Q: What are the two sequences?

A: The target, a bacterial SirA family protein: MSETFPEHWEFDDEFDGGEETCGRVIINLYTYLKPMPPGYRILLISKDPAAPYEFPAWCRMTGNALLDMSHPYYLVEYKPQLKKE

The starting minibinder: SPKLNKKEKKRMLKEIERLLEKDEKAKKAFFDTGKPPEEAKEFKVYEKAMEAFFEKIIEFFNRN

In silico complex, binder last:
């Protein structure tokens, strides 16, 4: 990659959306995150120019934390709503 | 929470595809303006389309 993410970012895995549109990336991301524990962090990578609008909105609506962003890199912490007995 | 049966799942997936198409059209309309979000009425249309798409995805995965 020609671009580098900020080196102080700490994450458990990378999720490379590549050049896919954010809508498709978000569908796949939901499937990927579903089995992960709360607090799991990913480095989300997306070259879609809409990413700066879409990933913040997605995090706001799901409750996942957007900890930092520097396009094309987005540091996301998974925060599922746990409503089990 | 109740899970989606096969017929409901198929219906939701078709709605998700429809909403994604609307989102992508509204996104293209906004980006074609070349304006920042605060200056483009197209951004508001795009934002509503994006949020409708996200709401349906969230519902689908909560029930699937």
């Amino acid at each position: 990659m020609s671009e580098t993410f900020p080196e102080h970012w700490e994450f458990d895995d990378e999720f490379d959306g590549g050049e896919e549109t954010c809508g498709r990336v978000i569908i796949n991301l939901y499937t990927y995150l579903k089995p992960m524990p709360p607090g799991y962090r990913i480095l989300l990578i997306s070259k879609d120019p809409a990413a700066p609008y879409e990933f913040p909105a997605w995090c706001r609506m799901t409750g996942n934390a957007l900890l930092d962003m520097s396009h094309p890199y987005y540091l996301v912490e998974y925060k599922p709503q746990l409503k089990k007995e | 929470s109740p899970k989606l049966n096969k017929k409901e799942k198929k219906r939701m997936l078709k709605e998700i595809e429809r909403l994604l198409e609307k989102d992508e059209k509204a996104k293209k309309a906004f980006f074609d303006t070349g304006k920042p979000p605060e200056e483009a009425k197209e951004f508001k249309v795009y934002e509503k389309a994006m949020e409708a798409f996200f709401e349906k995805i969230i519902e689908f995965f909560n029930r699937n």

Q: Where do they meet?

A: The binder's first helix lies by the target's Gly23, Asp48 to Ala50, Tyr53 and Glu54. Its second also meets Tyr53 and Glu54, and covers the target's hydrophobic Ile26, Ile27, Tyr30, Trp58 and Met61. All structures and binding effects here are computed, not measured, and may be mistaken.

Q: The binder's Tyr46 packs against the target's Glu54 and hydrogen-bonds to it. Is Tyr46 to Arg likely to strengthen binding?

A: No, it probably weakens it greatly, so Tyr stays. Arg forms a salt bridge with Glu54, which apparently cannot make up for the ring's packing and hydrogen bond.

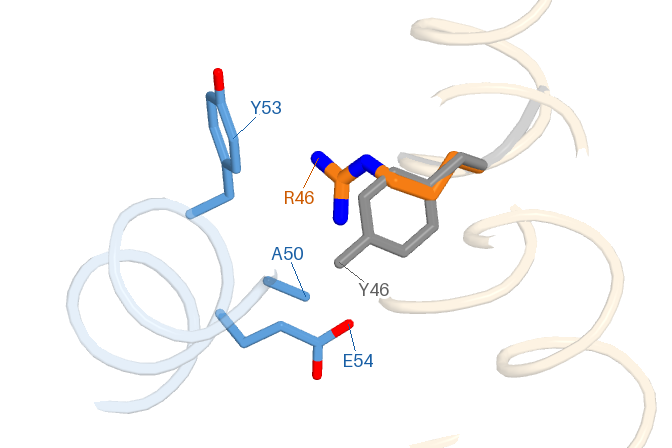
Tyr46 to Arg near Ala50, Tyr53 and Glu54, with the old side chain gray, the new one orange and target residues blue. Throughout, dashed lines are the polar contacts of just the one model drawn; a bond that most other predictions lack is treated as absent in the text.

Q: The binder's Ile57 rests on the target's Ile27 and Tyr30. Would Ile57 to Leu be worth keeping?

A: Yes, predicted binding improves. Leu holds those contacts and reaches the target's Ile26, perhaps because branching farther from the backbone suits this hydrophobic patch. This mutant becomes the parent sequence, on which later replacements are made.

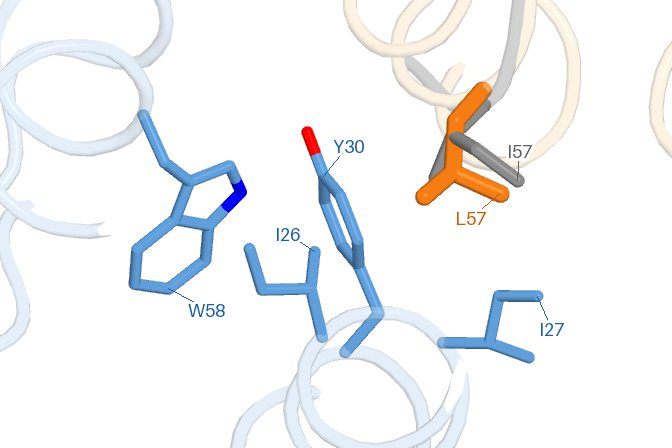
Ile57 to Leu, with the target's Ile26, Ile27, Tyr30 and Trp58.

Q: The binder's Lys22 has no steady target contact. Is the Lys22 to Glu mutant an improvement?

A: No, predicted binding is neither better nor worse. Glu makes no steady contact either, so Lys stays.

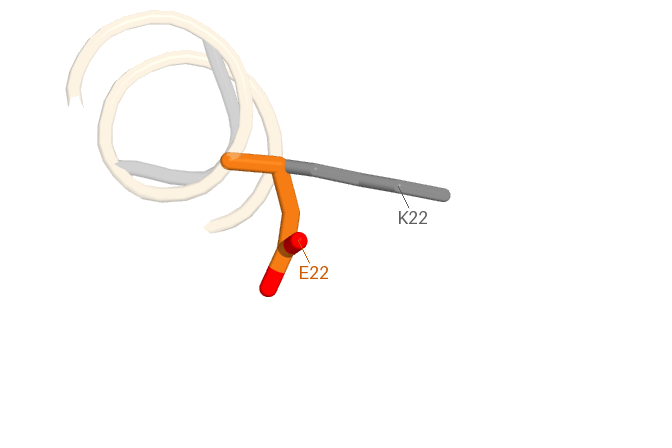
Lys22 to Glu, with no target residue near enough to draw.

Q: Take Asn5 to Ser, Arg18 to Lys, Leu20 to Met and Ala40 to Ser. Only Leu20 touches the target, at Gly23 and Arg24. Would this mutant bind any differently?

A: Essentially no differently, by prediction, and it is set aside. Met20 keeps only Arg24, and the binder's Leu57 slips off the target's Ile26, losses that seem tolerable.

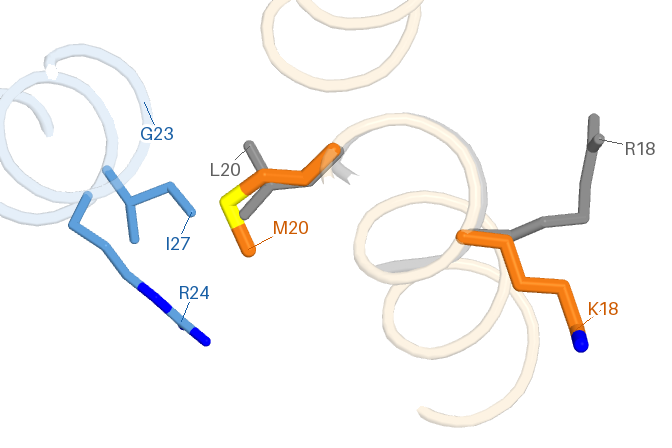
Leu20 to Met and Arg18 to Lys, with the target's Gly23, Arg24 and Ile27.

Q: The binder's Asp23 sits close to the target's Glu54, also negative. Tighter or looser after Asp23 to Lys?

A: Tighter in the prediction, making this the parent sequence. Lys packs on Glu54 and forms a salt bridge, so repulsion turning into attraction is the likely reason. The gain comes although the binder's Glu24 leaves the target's Thr21 and nears Glu54, and the binder's Met50 and Leu57 lose the target's Ala57 and Ile26, respectively.

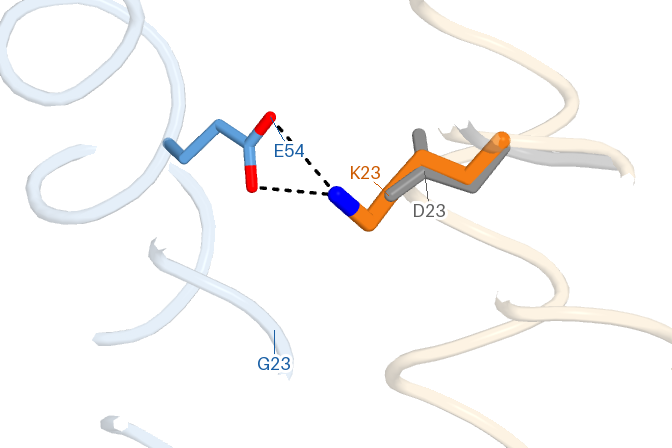
Asp23 to Lys, with the target's Gly23 and Glu54.

Q: The binder's Ser1 has no steady hold on the target. Is Ser1 to Lys likely to strengthen binding?

A: No, it probably weakens it, so Ser remains. Lys has no steady partner either, and the contacts do not explain the decline.

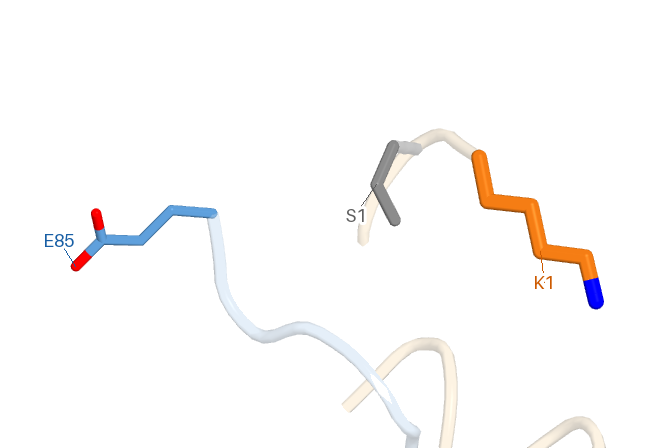
Ser1 to Lys, with the target's Glu85.

Q: The binder's Leu20 touches the target's Arg24; Phe54 nestles among its Ile26, Glu54, Ala57, Trp58 and Met61; Ile58 meets its Met61 and Thr62; and Asn64 grazes its Lys34. Would Leu20 to Val, Phe54 to Leu, Ile58 to Val and Asn64 to Ala be worth keeping together?

A: No, predicted binding declines. Val20 and Ala64 lose contact, Leu54 misses the target's Glu54, and Val58 only brushes its partners. Smaller side chains probably fill the interface less well, even though the binder's Met50 and Leu57 regain their lost contacts. No single replacement can be blamed.

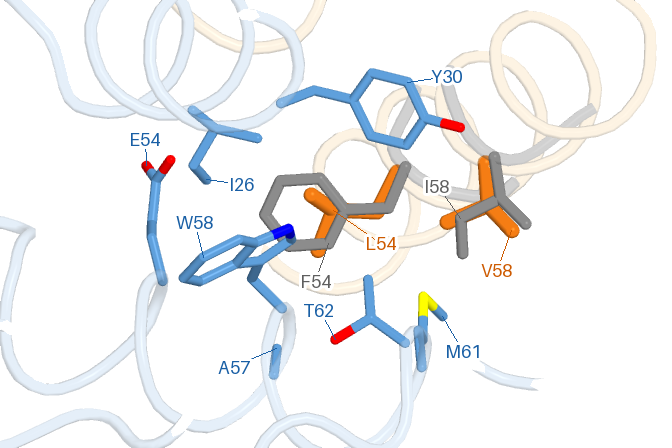
Phe54 to Leu and Ile58 to Val, with target residues including Ile26, Trp58, Met61 and Thr62.

Q: The binder's Phe43 lies on the target's Tyr53, Glu55 and Asn64 skim its Met61 and Lys34 respectively, and Asn62 has no steady partner. Is a mutant with Phe43 to Trp, Glu55 to Ala, Asn62 to Ser and Asn64 to Gln an improvement?

A: Yes, a predicted improvement, and all four enter the parent sequence. Trp43 still packs on Tyr53, Ala55 skims Met61, and Ser62 and Gln64 make no steady contact. The larger ring may cover Tyr53 better, but the credit belongs to the group.

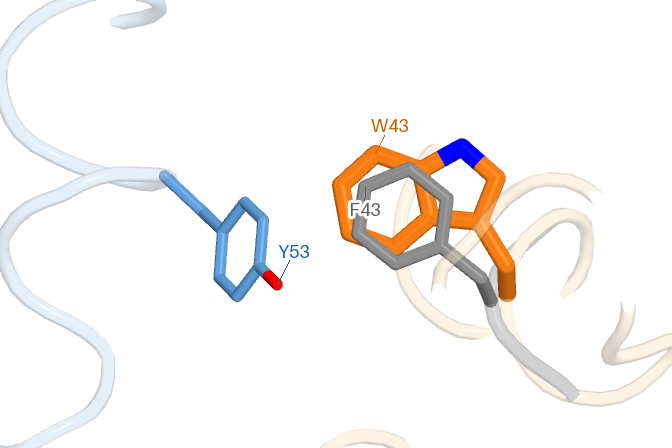
Phe43 to Trp, with the target's Tyr53.

Q: The binder's Glu24 lies near the like charge of the target's Glu54. Would Glu24 to Leu change binding?

A: Not appreciably, in the model, so Glu stays. Leu removes that pairing and packs on the target's Thr21, suggesting that the repulsion costs little.

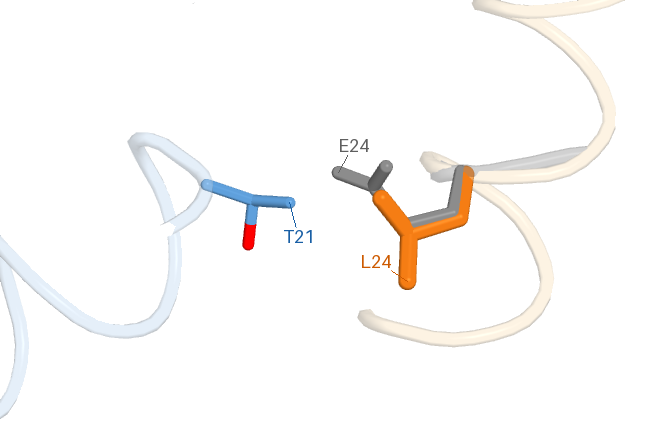
Glu24 to Leu, with the target's Thr21.

Q: The binder's Lys23 and Lys27 form salt bridges with the target's Glu54 and Asp48, respectively. Lys27 also touches its Ala50, Phe30 its Tyr53, and Met50 its Glu54. Tighter or looser after Lys23 to Leu, Lys27 to Gln, Phe30 to Ala and Met50 to Ile?

A: Looser, by prediction, and the mutant is dropped. Both salt bridges vanish, and the binder's Ala30 and Pro37 no longer reach Tyr53. Gln27 hydrogen-bonds to Glu54 and Ile50 still packs there. Losing the Lys23 bridge plausibly contributes, though this mutant cannot isolate it.

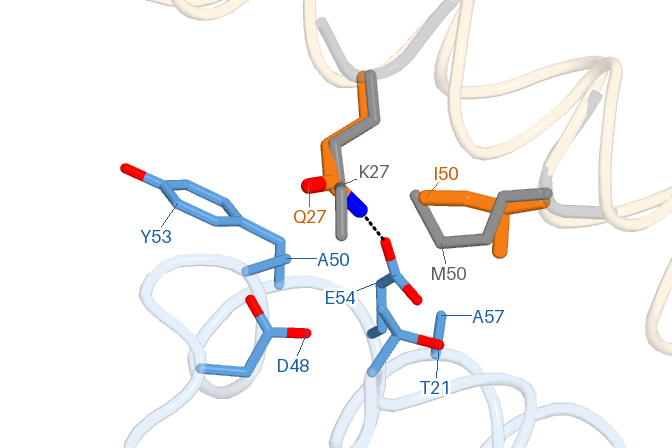
Lys27 to Gln and Met50 to Ile, with target residues including Asp48, Ala50, Tyr53 and Glu54.

Q: The binder's Phe31 covers the target's Pro49, Ala50 and Tyr53. Is Phe31 to Met likely to strengthen binding?

A: No, it is probably neutral, and Phe stays. Met touches only Pro49, so the ring's wider coverage appears dispensable.

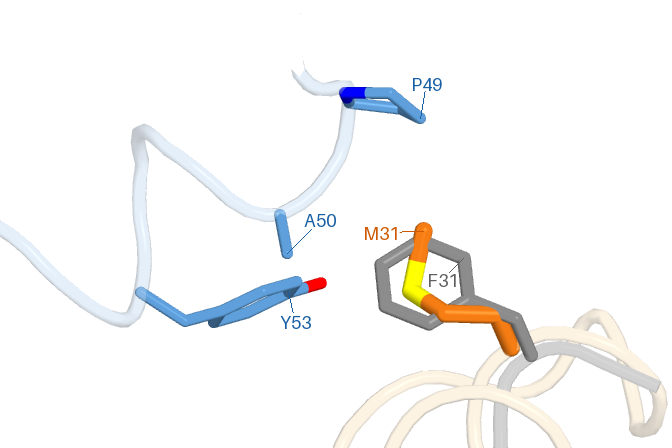
Phe31 to Met, with the target's Pro49, Ala50 and Tyr53.

Q: The binder's Phe30 packs on the target's Tyr53, Glu51 on its Met61, Phe53 on its Gly23 and Ile27, and Phe54 in the hollow by its Trp58. Would Phe30 to Val, Glu51 to Phe, Phe53 to Thr and Phe54 to Tyr be worth adopting?

A: Not especially; predicted binding barely changes. Val30 and Thr53 lose contact, while Phe51 lies on Met61. Tyr54 keeps most of the old packing and hydrogen-bonds to the target's Glu54 and Gly23 backbone. With neighboring contacts also shifting, gains may offset losses.

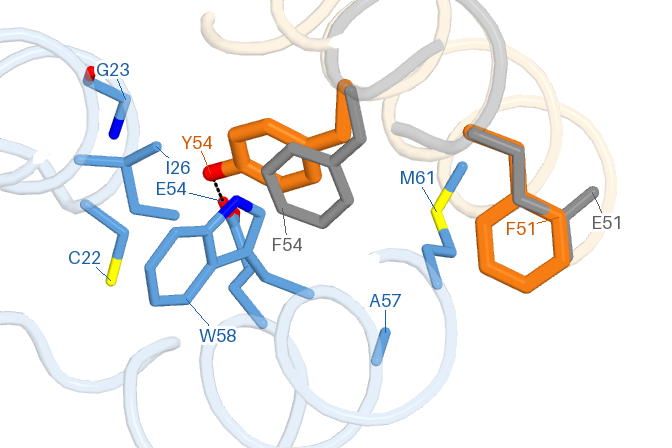
Phe54 to Tyr and Glu51 to Phe, with target residues including Gly23, Glu54, Trp58 and Met61.

Q: Is Glu51 to Gly alone an improvement, given that the binder's Glu51 leans on the target's Met61?

A: No, computed binding is about level, and Glu remains. Gly scarcely reaches Met61, so that contact seems to add little.

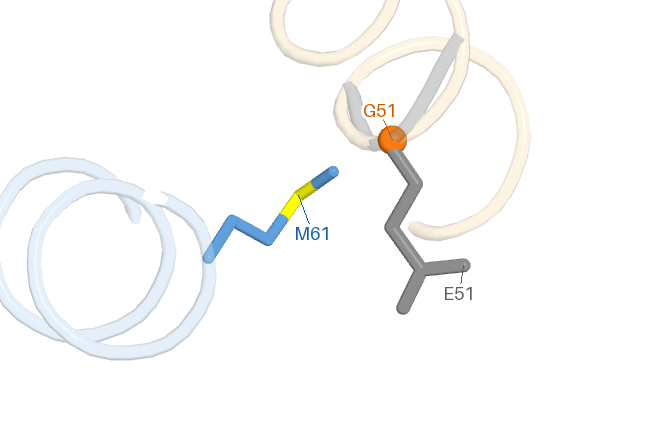
Glu51 to Gly, with the target's Met61.

Q: The binder's Lys27 pairs with the target's Asp48 and touches its Ala50. Would Lys27 to Glu alter binding?

A: Hardly at all, by prediction, so Lys stays. Glu still packs on Ala50 but faces the target's negative Asp48 and Glu54, while the binder's Glu24 is no longer near Glu54. That relief may compensate, or the salt bridge may matter little.

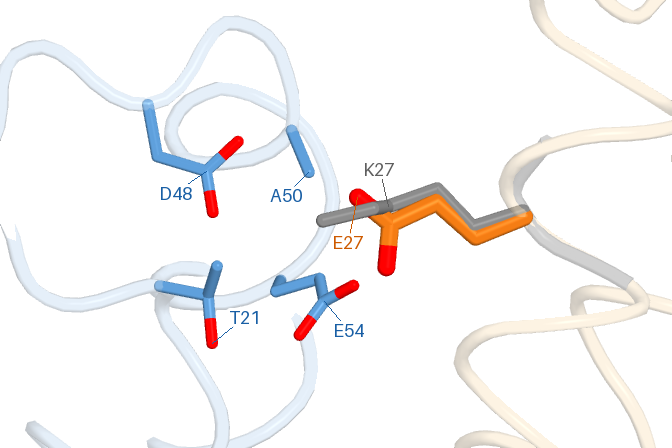
Lys27 to Glu, with the target's Thr21, Asp48, Ala50 and Glu54.

Q: In the parent sequence, Glu24 still neighbors the target's Glu54. Tighter or looser after Glu24 to Gly?

A: Neither, really, in the model, and Glu is retained. Gly makes no steady contact. As with Leu, removing this charge brings no evident benefit.

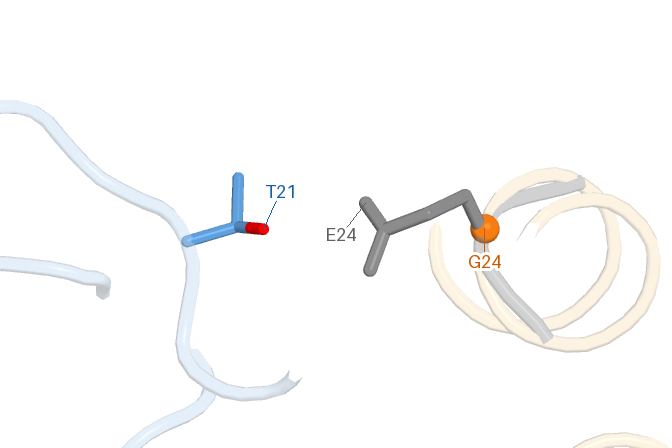
Glu24 to Gly, with the target's Thr21.

Q: The binder's Glu17 forms a salt bridge with the target's Arg24. Is Glu17 to Asp likely to strengthen binding?

A: No, it is probably neutral, so Glu stays. The shorter Asp loses the bridge, which apparently contributes little.

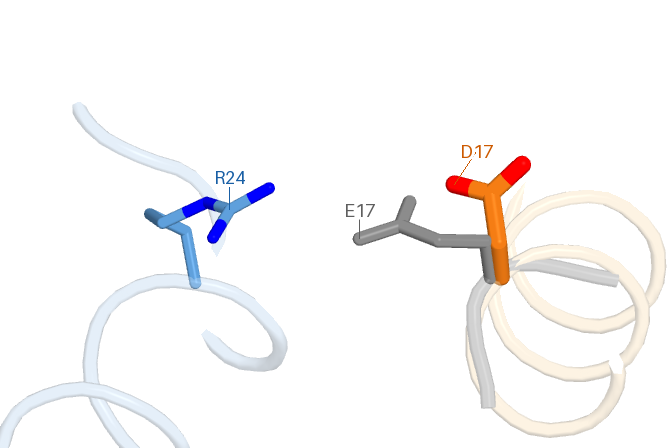
Glu17 to Asp, with the target's Arg24.

Q: Which design comes out best?

A: The one carrying Asp23 to Lys, Phe43 to Trp, Glu55 to Ala, Ile57 to Leu, Asn62 to Ser and Asn64 to Gln. It is predicted to bind far better than the start, with a confidently modelled interface.

Its sequence: SPKLNKKEKKRMLKEIERLLEKKEKAKKAFFDTGKPPEEAKEWKVYEKAMEAFFAKLIEFFSRQ

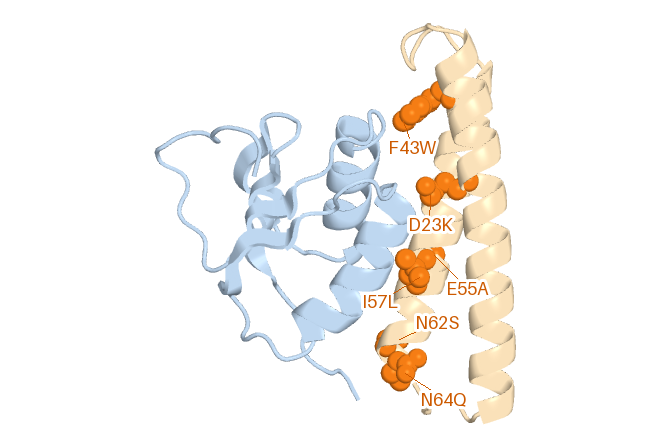
The final complex, with the target pale blue, the binder pale orange and side chains that differ from the start as orange spheres.

Q: What does this target want from a binder?

A: The predictions favor Lys at binder position 23 and Tyr at 46, both engaging the target's Glu54, and Leu at 57 against its Ile27 and Tyr30. With evidence only from grouped replacements, they also favor Trp43 on the target's Tyr53, an aromatic ring at 54 beside its Trp58, and Ile58 against its Met61 and Thr62. Binder positions 17, 22, 24, 27, 31 and 51 tolerate the replacements tried, so a visible salt bridge need not be an important one.

The predictions argue against Asp at 23, Arg at 46 and Lys at 1, against shrinking 20, 54, 58 and 64 together, and against the combined replacement of Lys23, Lys27, Phe30 and Met50.